The site on this Clostridium GIY-YIG domain protein posed a mixed chemical problem: glutamates and methionines shared one helical stretch, with a pair of lysines nearby. A binder had to accommodate both kinds of charge and the nonpolar surface between them.

Target: MKIKVIGIYGIEDVETGNIYVGQSTDIGKRWSNHDSFLKAGKHKYKKLQEAYNLDCKRIKYTILEECSREKLQEREEFWMEYVKKIDGWTLINKQPYGGVNKKVTDTSNMKKAQQGANNGNCKYDIEIIIEIKEMINMGLSNTEISKKTGINRNYISQIRTGQKWSCMNILPI

Starting antibody Fv: VH: EVKLLESGGGLVKPGGSLKLSCTASGISISSAVYSWVRQIPEKRLEWVASIWRSGDTDYPDSVAGRFTISRDNVRNILYLQMSSLRSEDTALYYCARGIKLEYWGQGTLVTVSS VL: DIVMTQAAFSNPVTLGTSASISCRSTKSLVYANGVIQLYWYLQKPGQSPQLLIYQLKNRASGVPNRFSSSGSGTDFTLRISRVEAEDVGVYYCAQRFKTPITFGGGTKLEIK

Here is the predicted structure of the unmutated complex.
């Protein structure tokens, strides 16, 4: 069964500390959409697009908090304010109150991005990918990782060699 | 908000059995590796069981054959079935999430005494 | 099993100064890929443990940059610059290089 990650995430240019804070009921799908727009040169936030164009490894995706659906708006607002206080981060979102009223934001692009993600080939929850990358960093073999996750060895090999998920630098929570 | 809440601790005689529960909210019990870690008050932490995403389990020699970690993915509950309990099993038992043990519950106390 | 050793107490420190906590392992924690499998946890009074640092030098989410960790394959140091009152508690090192996961005995940090 595919496990969706619900919560608050950050997309950061690691060289400047410019960070976008977002929320989603399916973070893995949302990140796939962000990555697709970055690859196409069409990402909404110019500072992230410029960083990506220089070196895609500068763009780092982080889960800031996993939370329930009903808490998303509240927690997004909290993280946007909190990020402003953290030395080394610069919030690049334009909304002053964390999306309390989202009609001003580009809702047609949001719907289009969600449709693109639904048509995409992202079949695995982001938490599984994070766990696999952590196990790779522990020095576990593809066979060991496959035994503990239930994920096909060849897919794990593709993650290890950078054929998949290479420009999504995912921090563990 | 991610929360882990342990329950089922209590007083038990040597040789007895006890089943601990850890209820997860805000997060799925099947989405990561989960572990039980115990602590004798003001003393060393000791890992006692893990259940991986696939259902694969690991135990240290100190509890192997006596403790069984399991889960109910529908109810979102992690379990530790303990049997043949000894006085040295007296501890505060935490459930914890992830390879890095990044989320911990508050613990449930197990006392093994005659 | 890999044994992790810590002193039970650090010297009390003055607020705003730095503190260091040592940890030693009986075996090298360095994997072939160069990653060092050392972890630090803080247990504040009355609370459960919380992750501070993973794989020797990476700070967990929300951990201030005044916390840092360094070391060799068997000797490790957690350094806290500008100690604050909220840093009081017991600091545990742990290894995940080889099963079973093992923890040090903990080092209590006290403020003068």
């Amino acid at each position: 069964m595919k496990i969706k990650v619900i919560g608050i995430y950050g997309i950061e240019d690691v060289e400047t500390g410019n960070i976008y804070v977002g929320q989603s009921t399916d973070i893995g799908k949302r990140w796939s959409n962000h990555d697709s727009f970055l690859k196409a040169g069409k990402h909404k936030y110019k500072k992230l697009q410029e960083a990506y164009n220089l070196d895609c490894k500068r763009i780092k995706y982080t889960i800031l908090e996993e939370c329930s659906r009903e808490k998303l708006q509240e927690r997004e607002e909290f993280w946007m304010e909190y990020v402003k206080k953290i030395d080394g981060w610069t919030l690049i979102n334009k909304q002053p109150y964390g999306g309390v009223n989202k009609k001003v934001t580009d809702t047609s692009n949001m719907k289009k991005a969600q449709q693109g993600a639904n048509n995409g080939n992202c079949k695995y929850d982001i938490e599984i990918i994070i766990e696999i990358k952590e196990m790779i960093n522990m020095g576990l073999s593809n066979t060991e990782i496959s035994k503990k996750t239930g994920i096909n060895r060849n897919y794990i090999s593709q993650i290890r060699t950078g054929q998949k998920w290479s420009c999504m630098n995912i921090l563990p929570i | 908000e991610v929360k882990l809440l342990e329950s089922g601790g209590g007083l038990v005689k040597p040789g007895g059995s006890l089943k601990l529960s850890c209820t997860a909210s805000g997060i799925s019990i099947s989405s990561a590796v989960y572990s039980w870690v115990r602590q004798i008050p003001e003393k060393r932490l000791e890992w006692v069981a893990s259940i991986w995403r696939s259902g694969d389990t690991d135990y240290p020699d100190s509890v192997a054959g006596r403790f069984t970690i399991s889960r109910d993915n529908v109810r979102n509950i992690l379990y530790l079935q303990m049997s043949s309990l000894r006085s040295e099993d007296t501890a505060l038992y935490y459930c914890a999430r992830g390879i890095k043990l990044e989320y911990w519950g508050q613990g449930t106390l197990v006392t093994v005494s005659s | 099993d890999i044994v992790m050793t810590q002193a039970a107490f650090s010297n009390p420190v003055t607020l705003g100064t730095s503190a260091s906590i040592s940890c030693r392992s009986t075996k090298s924690l360095v994997y072939a890929n160069g990653v060092i499998q050392l972890y630090w946890y803080l247990q504040k009074p009355g609370q459960s443990p919380q992750l501070l640092i993973y794989q020797l030098k990476n700070r967990a989410s929300g951990v201030p940059n005044r916390f840092s960790s360094s070391g060799s394959g068997t000797d490790f140091t957690l350094r806290i610059s500008r100690v604050e009152a909220e840093d009081v508690g017991v600091y545990y090192c742990a290894q995940r290089f080889k099963t079973p996961i093992t923890f040090g005995g903990g080092t209590k940090l006290e403020i003068k």

None of these binders was made or assayed; all structures and outcomes were computed. H: and L: mark the binder's heavy and light chains, each numbered sequentially, and target residues have no prefix. Each mutant was built on the template, the best design up to that point.

## Mutant 1: CDR-H3

For binding to the target, H:I99→F/H:Y103→L was predicted to be detrimental. H:I99 had rested against E131, E134, M135 and M138, whereas H:Y103 only grazed I173. The mutant could not be placed reliably. A rigid ring may have fitted the helix poorly, but the two changes were not separated.

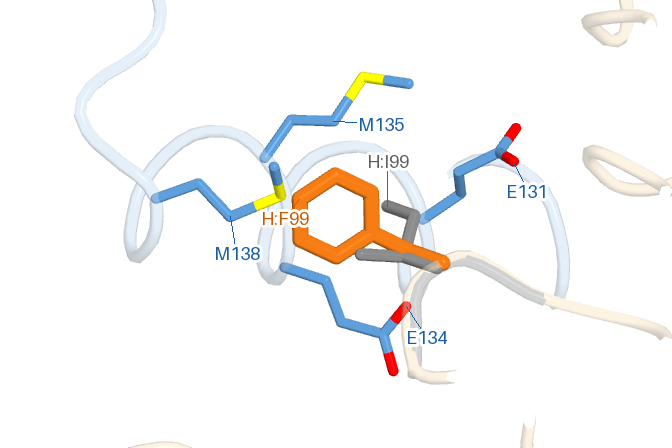
H:I99→F is overlaid on the template's pose near E131, E134, M135 and M138, with the old side chain gray, the new one orange and target residues blue. The close-ups each come from a single predicted structure, whose polar contacts are dashed; only those that persist from model to model count as bonds in the text.

## Mutant 2: CDR-H1 and CDR-H2

With H:S28→F/H:S31→Y/H:W52→Q installed, the Fv was modelled as an inferior binder. Both serines had lain by I3, H:S31 had hydrogen-bonded to E127, and H:W52 had pressed against M135 and K148. No dependable pose emerged, so added bulk and the lost tryptophan both remained suspects.

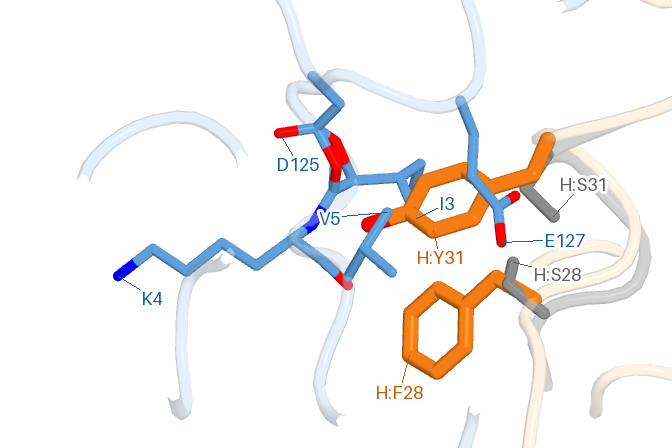
H:S28→F/H:S31→Y is overlaid on the template's pose near I3, D125 and E127.

## Mutant 3: CDR-H2 and CDR-L3

The takeaway for H:S54→A/L:R96→G was that predicted binding improved, making this the template. Alanine gave up serine's side-chain hydrogen bonds to the K147 and K148 backbone, but kept the backbone-to-backbone bond with K148 and contact with T149. Position L:96 skimmed M138 before and after, while H:S31 lost its packing against I3. These contacts did not explain the gain.

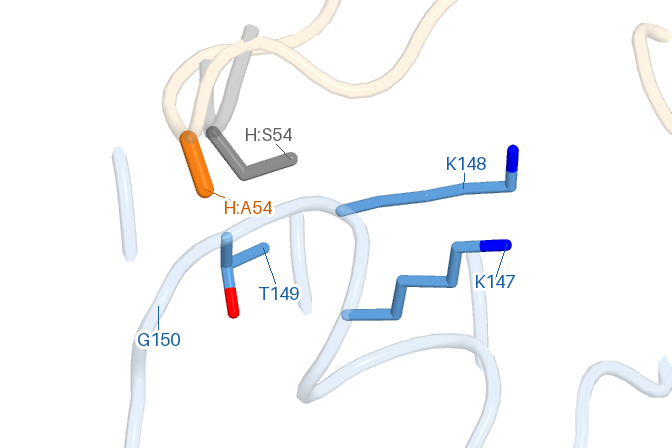
H:S54→A is shown beside K147, K148, T149 and G150.

## Mutant 4: CDR-L1

L:Y31→R was computed to benefit binding and was carried forward. Tyrosine had leaned on M138; arginine lay against N137 and hydrogen-bonded to the backbone of N137 and M138. Carbonyls at a helix's end often lack partners, which plausibly suited arginine's donors and positive charge. The pose also shifted: L:Q37 traded its backbone bond to N137 and its M138 contact for packing against N137, and H:R53 left T149.

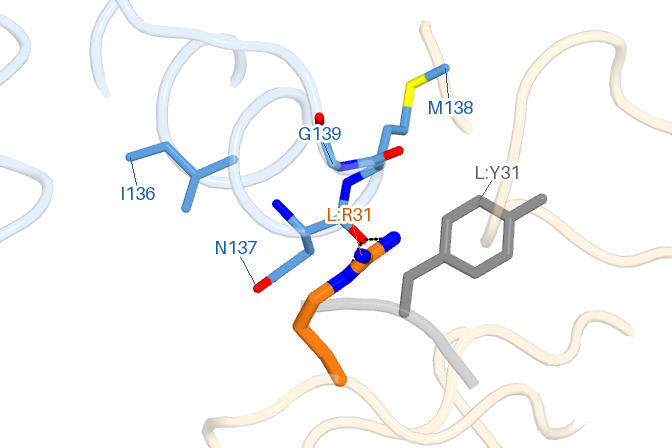
L:Y31→R is shown beside I136, N137, M138 and G139.

## Mutant 5: CDR-H2

With H:A54→L installed, the Fv was expected to bind less well. Leucine still touched K148 and T149, but the backbone hydrogen bond to K148 disappeared. The larger side chain probably held the two backbones apart, where serine and alanine had let them meet.

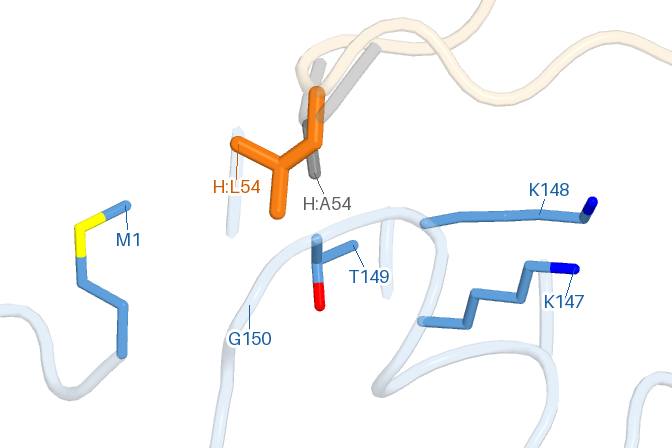
H:A54→L is shown beside K147, K148, T149 and G150.

## Mutant 6: CDR-H3

For H:I99→R, the takeaway was that predicted binding deteriorated sharply. E131 and E134 might seem to invite a cation, but isoleucine had also contacted M135 and M138, and arginine yielded no trustworthy pose. Together with the earlier phenylalanine, this suggested a spot suited to a compact aliphatic group.

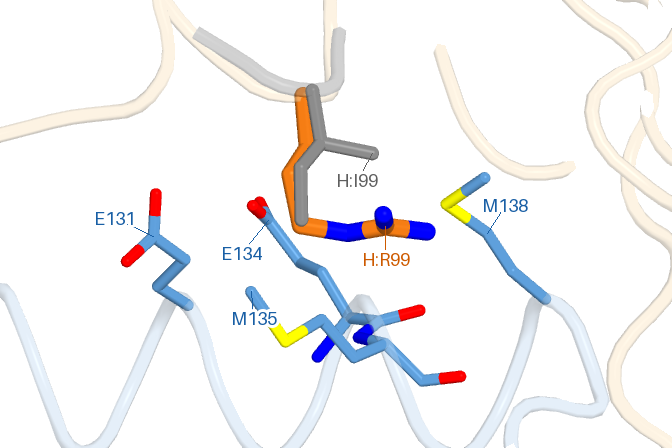
H:I99→R is overlaid on the template's pose near E131, E134, M135 and M138.

## Mutant 7: CDR-L3

For modelled binding, L:F97→M was detrimental. Phenylalanine had brushed M138 and G139, and the more flexible methionine brushed only M138. Such marginal contacts offered little explanation.

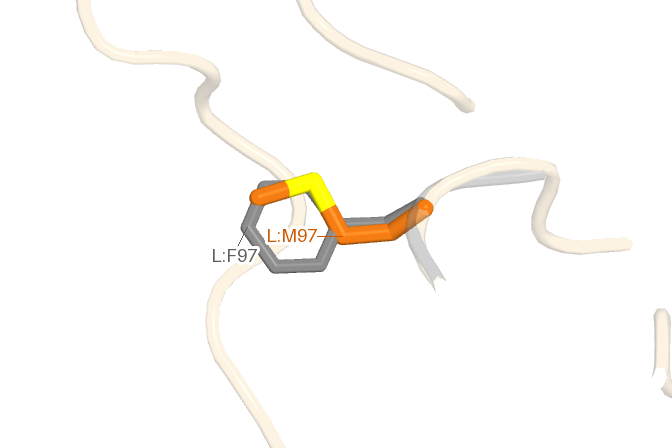
L:F97→M is shown with the template overlaid on the new pose and no target residue close enough to draw.

## Mutant 8: CDR-H1

With H:S30→N installed, the Fv was predicted to be a roughly equivalent binder, and the template was retained. The pose moved, but neither small polar side chain made a lasting target contact, consistent with a neutral exchange.

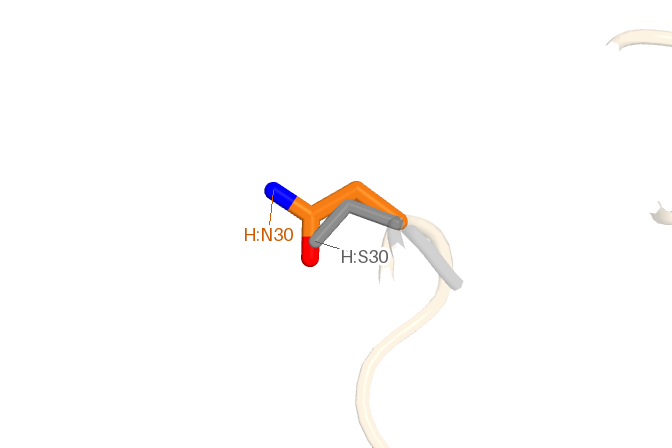
H:S30→N is shown with the template overlaid on the new pose and no target residue within drawing range.

## Mutant 9: CDR-L1

The takeaway for L:N33→Y was that computed binding deteriorated. Asparagine had hydrogen-bonded to N137; in a shifted pose, tyrosine merely grazed R160. A short, well-placed amide had apparently been exchanged for a ring with no comparable partner.

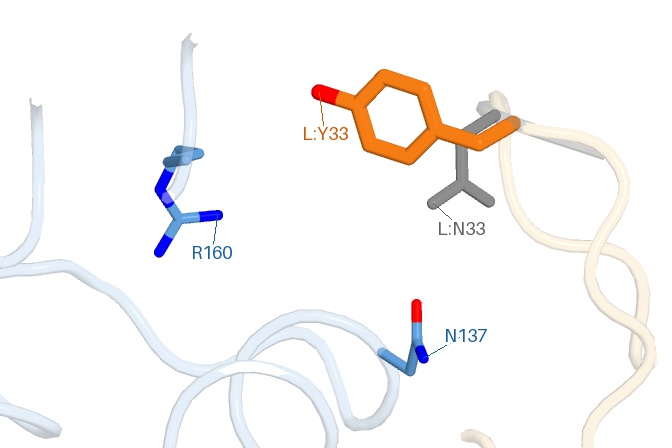
L:N33→Y is shown with N137 and R160.

## Mutant 10: CDR-H2

For binding, H:W52→Q on its own was predicted to be strongly detrimental. Tryptophan had offered M135 and K148 a broad aromatic face, a good match for methionine's sulfur and lysine's long cationic side chain. Glutamine presumably could not replace that surface, and the mutant found no convincing placement.

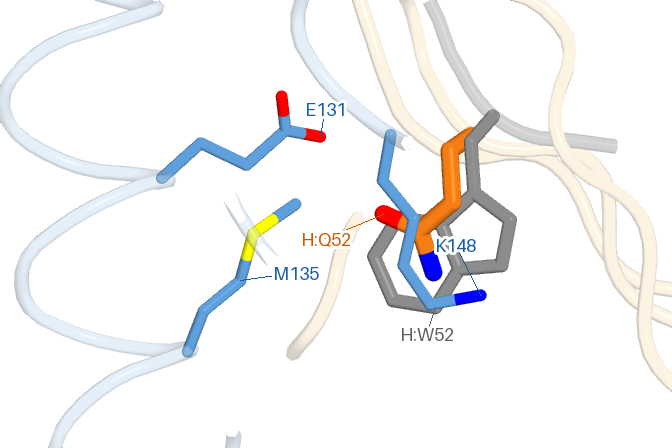
H:W52→Q is overlaid on the template's pose near E131, M135 and K148.

## Mutant 11: CDR-H2

With H:W52→E/H:D58→S installed, the Fv was modelled as a far inferior binder. The changes removed both the ring against M135 and K148 and an aspartate that had salt-bridged K148. Glutamate could in principle have paired with that lysine, but no reliable pose emerged to support such a rescue.

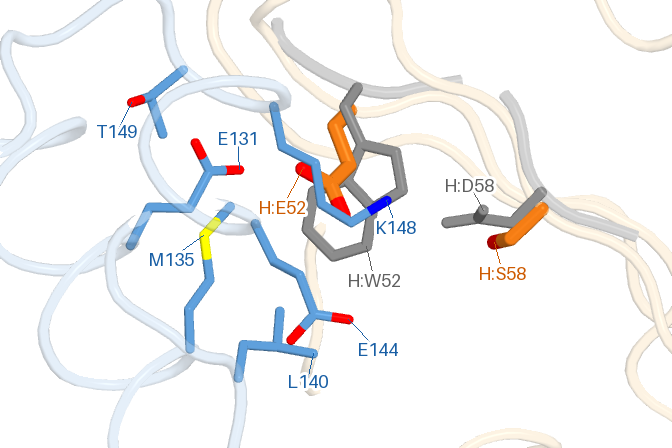
H:W52→E/H:D58→S is overlaid on the template's pose near M135, E144 and K148.

## Mutant 12: CDR-H2 and CDR-L1

For H:D56→P/H:D58→R/L:R31→P, the takeaway was a steep decline in predicted binding. H:D56 had salt-bridged K147 and K148, H:D58 had paired with K148, and L:R31 had bonded to the helix end. Arginine may have repelled the lysines, and the prolines may have distorted their loops. The pose was uncertain, and no single change could be blamed.

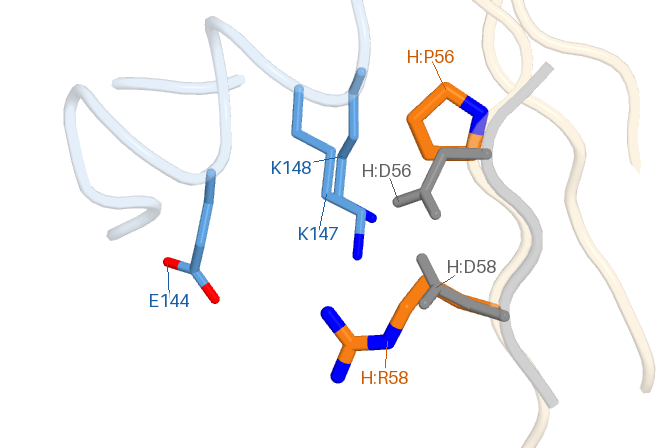
H:D56→P/H:D58→R is overlaid on the template's pose near E144, K147 and K148.

## Mutant 13: CDR-H1

H:S30→Y was computed to be detrimental to binding. Serine had no persistent partner, and tyrosine gained only a glancing contact with M1. Since asparagine had been tolerated, bulk was a possible cause, though the contacts did not establish it.

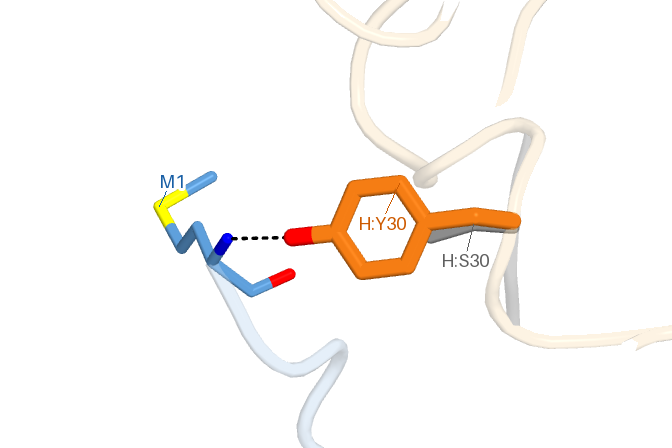
H:S30→Y is shown near M1, with the template overlaid on the new pose.

## Mutant 14: CDR-H2, CDR-H3 and CDR-L2

With H:W52→Y/H:K100→R/L:K57→S installed, the Fv was predicted to be a superior binder and became the template. Tyrosine kept an aromatic ring against M135 and K148, arginine preserved the packing and salt bridge with E134, and position L:57 had no steady contact either way.

The new contacts arose elsewhere as the pose shifted: H:R53 salt-bridged E127, while L:Q37 and L:Y39 hydrogen-bonded to E134. Fuller engagement of these glutamates may have produced the gain, which could not be assigned to any one change.

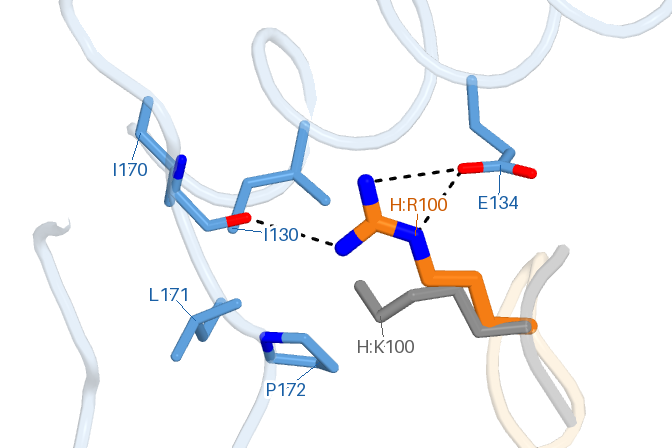
H:K100→R is shown near I130, E134 and P172, with the previous template overlaid on the new pose.

## Mutant 15: CDR-H1 and CDR-H3

The takeaway for H:V33→T/H:E102→D was that modelled binding deteriorated. Threonine kept the backbone bond to E131 but replaced valine's packing with another hydrogen bond, while aspartate maintained contact with P172. Meanwhile, H:R53 lost its salt bridges to E127 and E131 and its packing against E131. The new hydrogen bond apparently did not repay those losses.

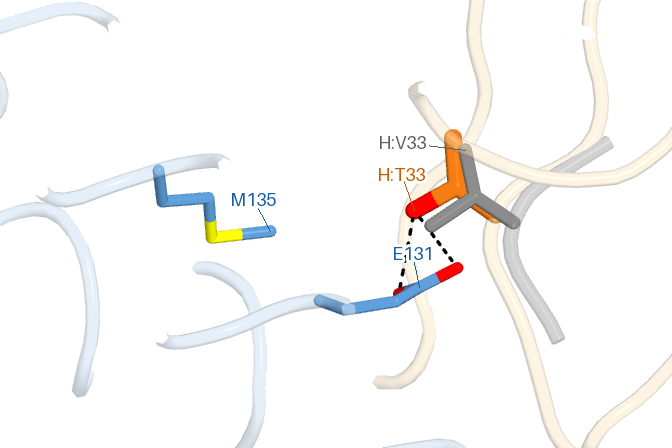
H:V33→T is shown near E131 and M135, with the template overlaid on the new pose.

## What the predictions favored

Mutant 14 was the best design, with predicted binding far better than at the start, although its modelled interface was only moderately certain. It carried H:W52→Y/H:S54→A/H:K100→R/L:Y31→R/L:K57→S/L:R96→G.

Final Fv: VH: EVKLLESGGGLVKPGGSLKLSCTASGISISSAVYSWVRQIPEKRLEWVASIYRAGDTDYPDSVAGRFTISRDNVRNILYLQMSSLRSEDTALYYCARGIRLEYWGQGTLVTVSS VL: DIVMTQAAFSNPVTLGTSASISCRSTKSLVRANGVIQLYWYLQKPGQSPQLLIYQLSNRASGVPNRFSSSGSGTDFTLRISRVEAEDVGVYYCAQGFKTPITFGGGTKLEIK

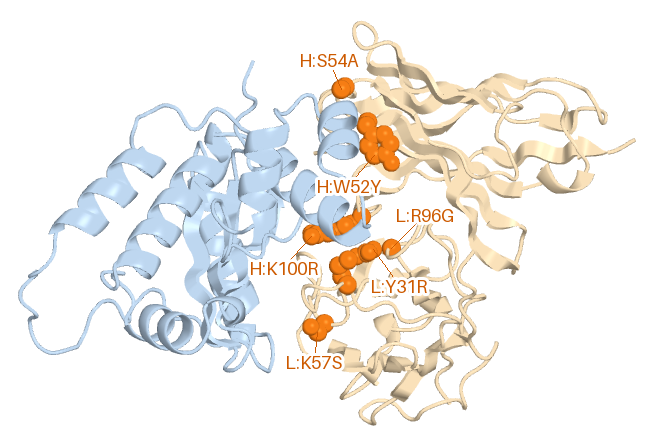
The final complex is shown with the target pale blue, the binder pale orange and side chains that differ from the start as orange spheres.

Against the methionines, the predictions favored an aromatic ring at H:52 and a compact aliphatic side chain at H:99. Around them, the best model matched charges: aspartates at H:56 and H:58 faced the K147–K148 pair, and arginines at H:53, H:97 and H:100 met the acidic stripe of E127, E131 and E134. A small residue at H:54 appeared to permit backbone pairing with K148, while arginine at L:31 and asparagine at L:33 suited the helix end around N137.

The predictions disfavored bulk at H:30, H:54 and L:33, nonaromatic polar residues at H:52, arginine at H:99 and methionine at L:97. Combined changes also cautioned, less directly, against removing the lysines' acidic partners or gaining a hydrogen bond at the expense of neighboring salt bridges.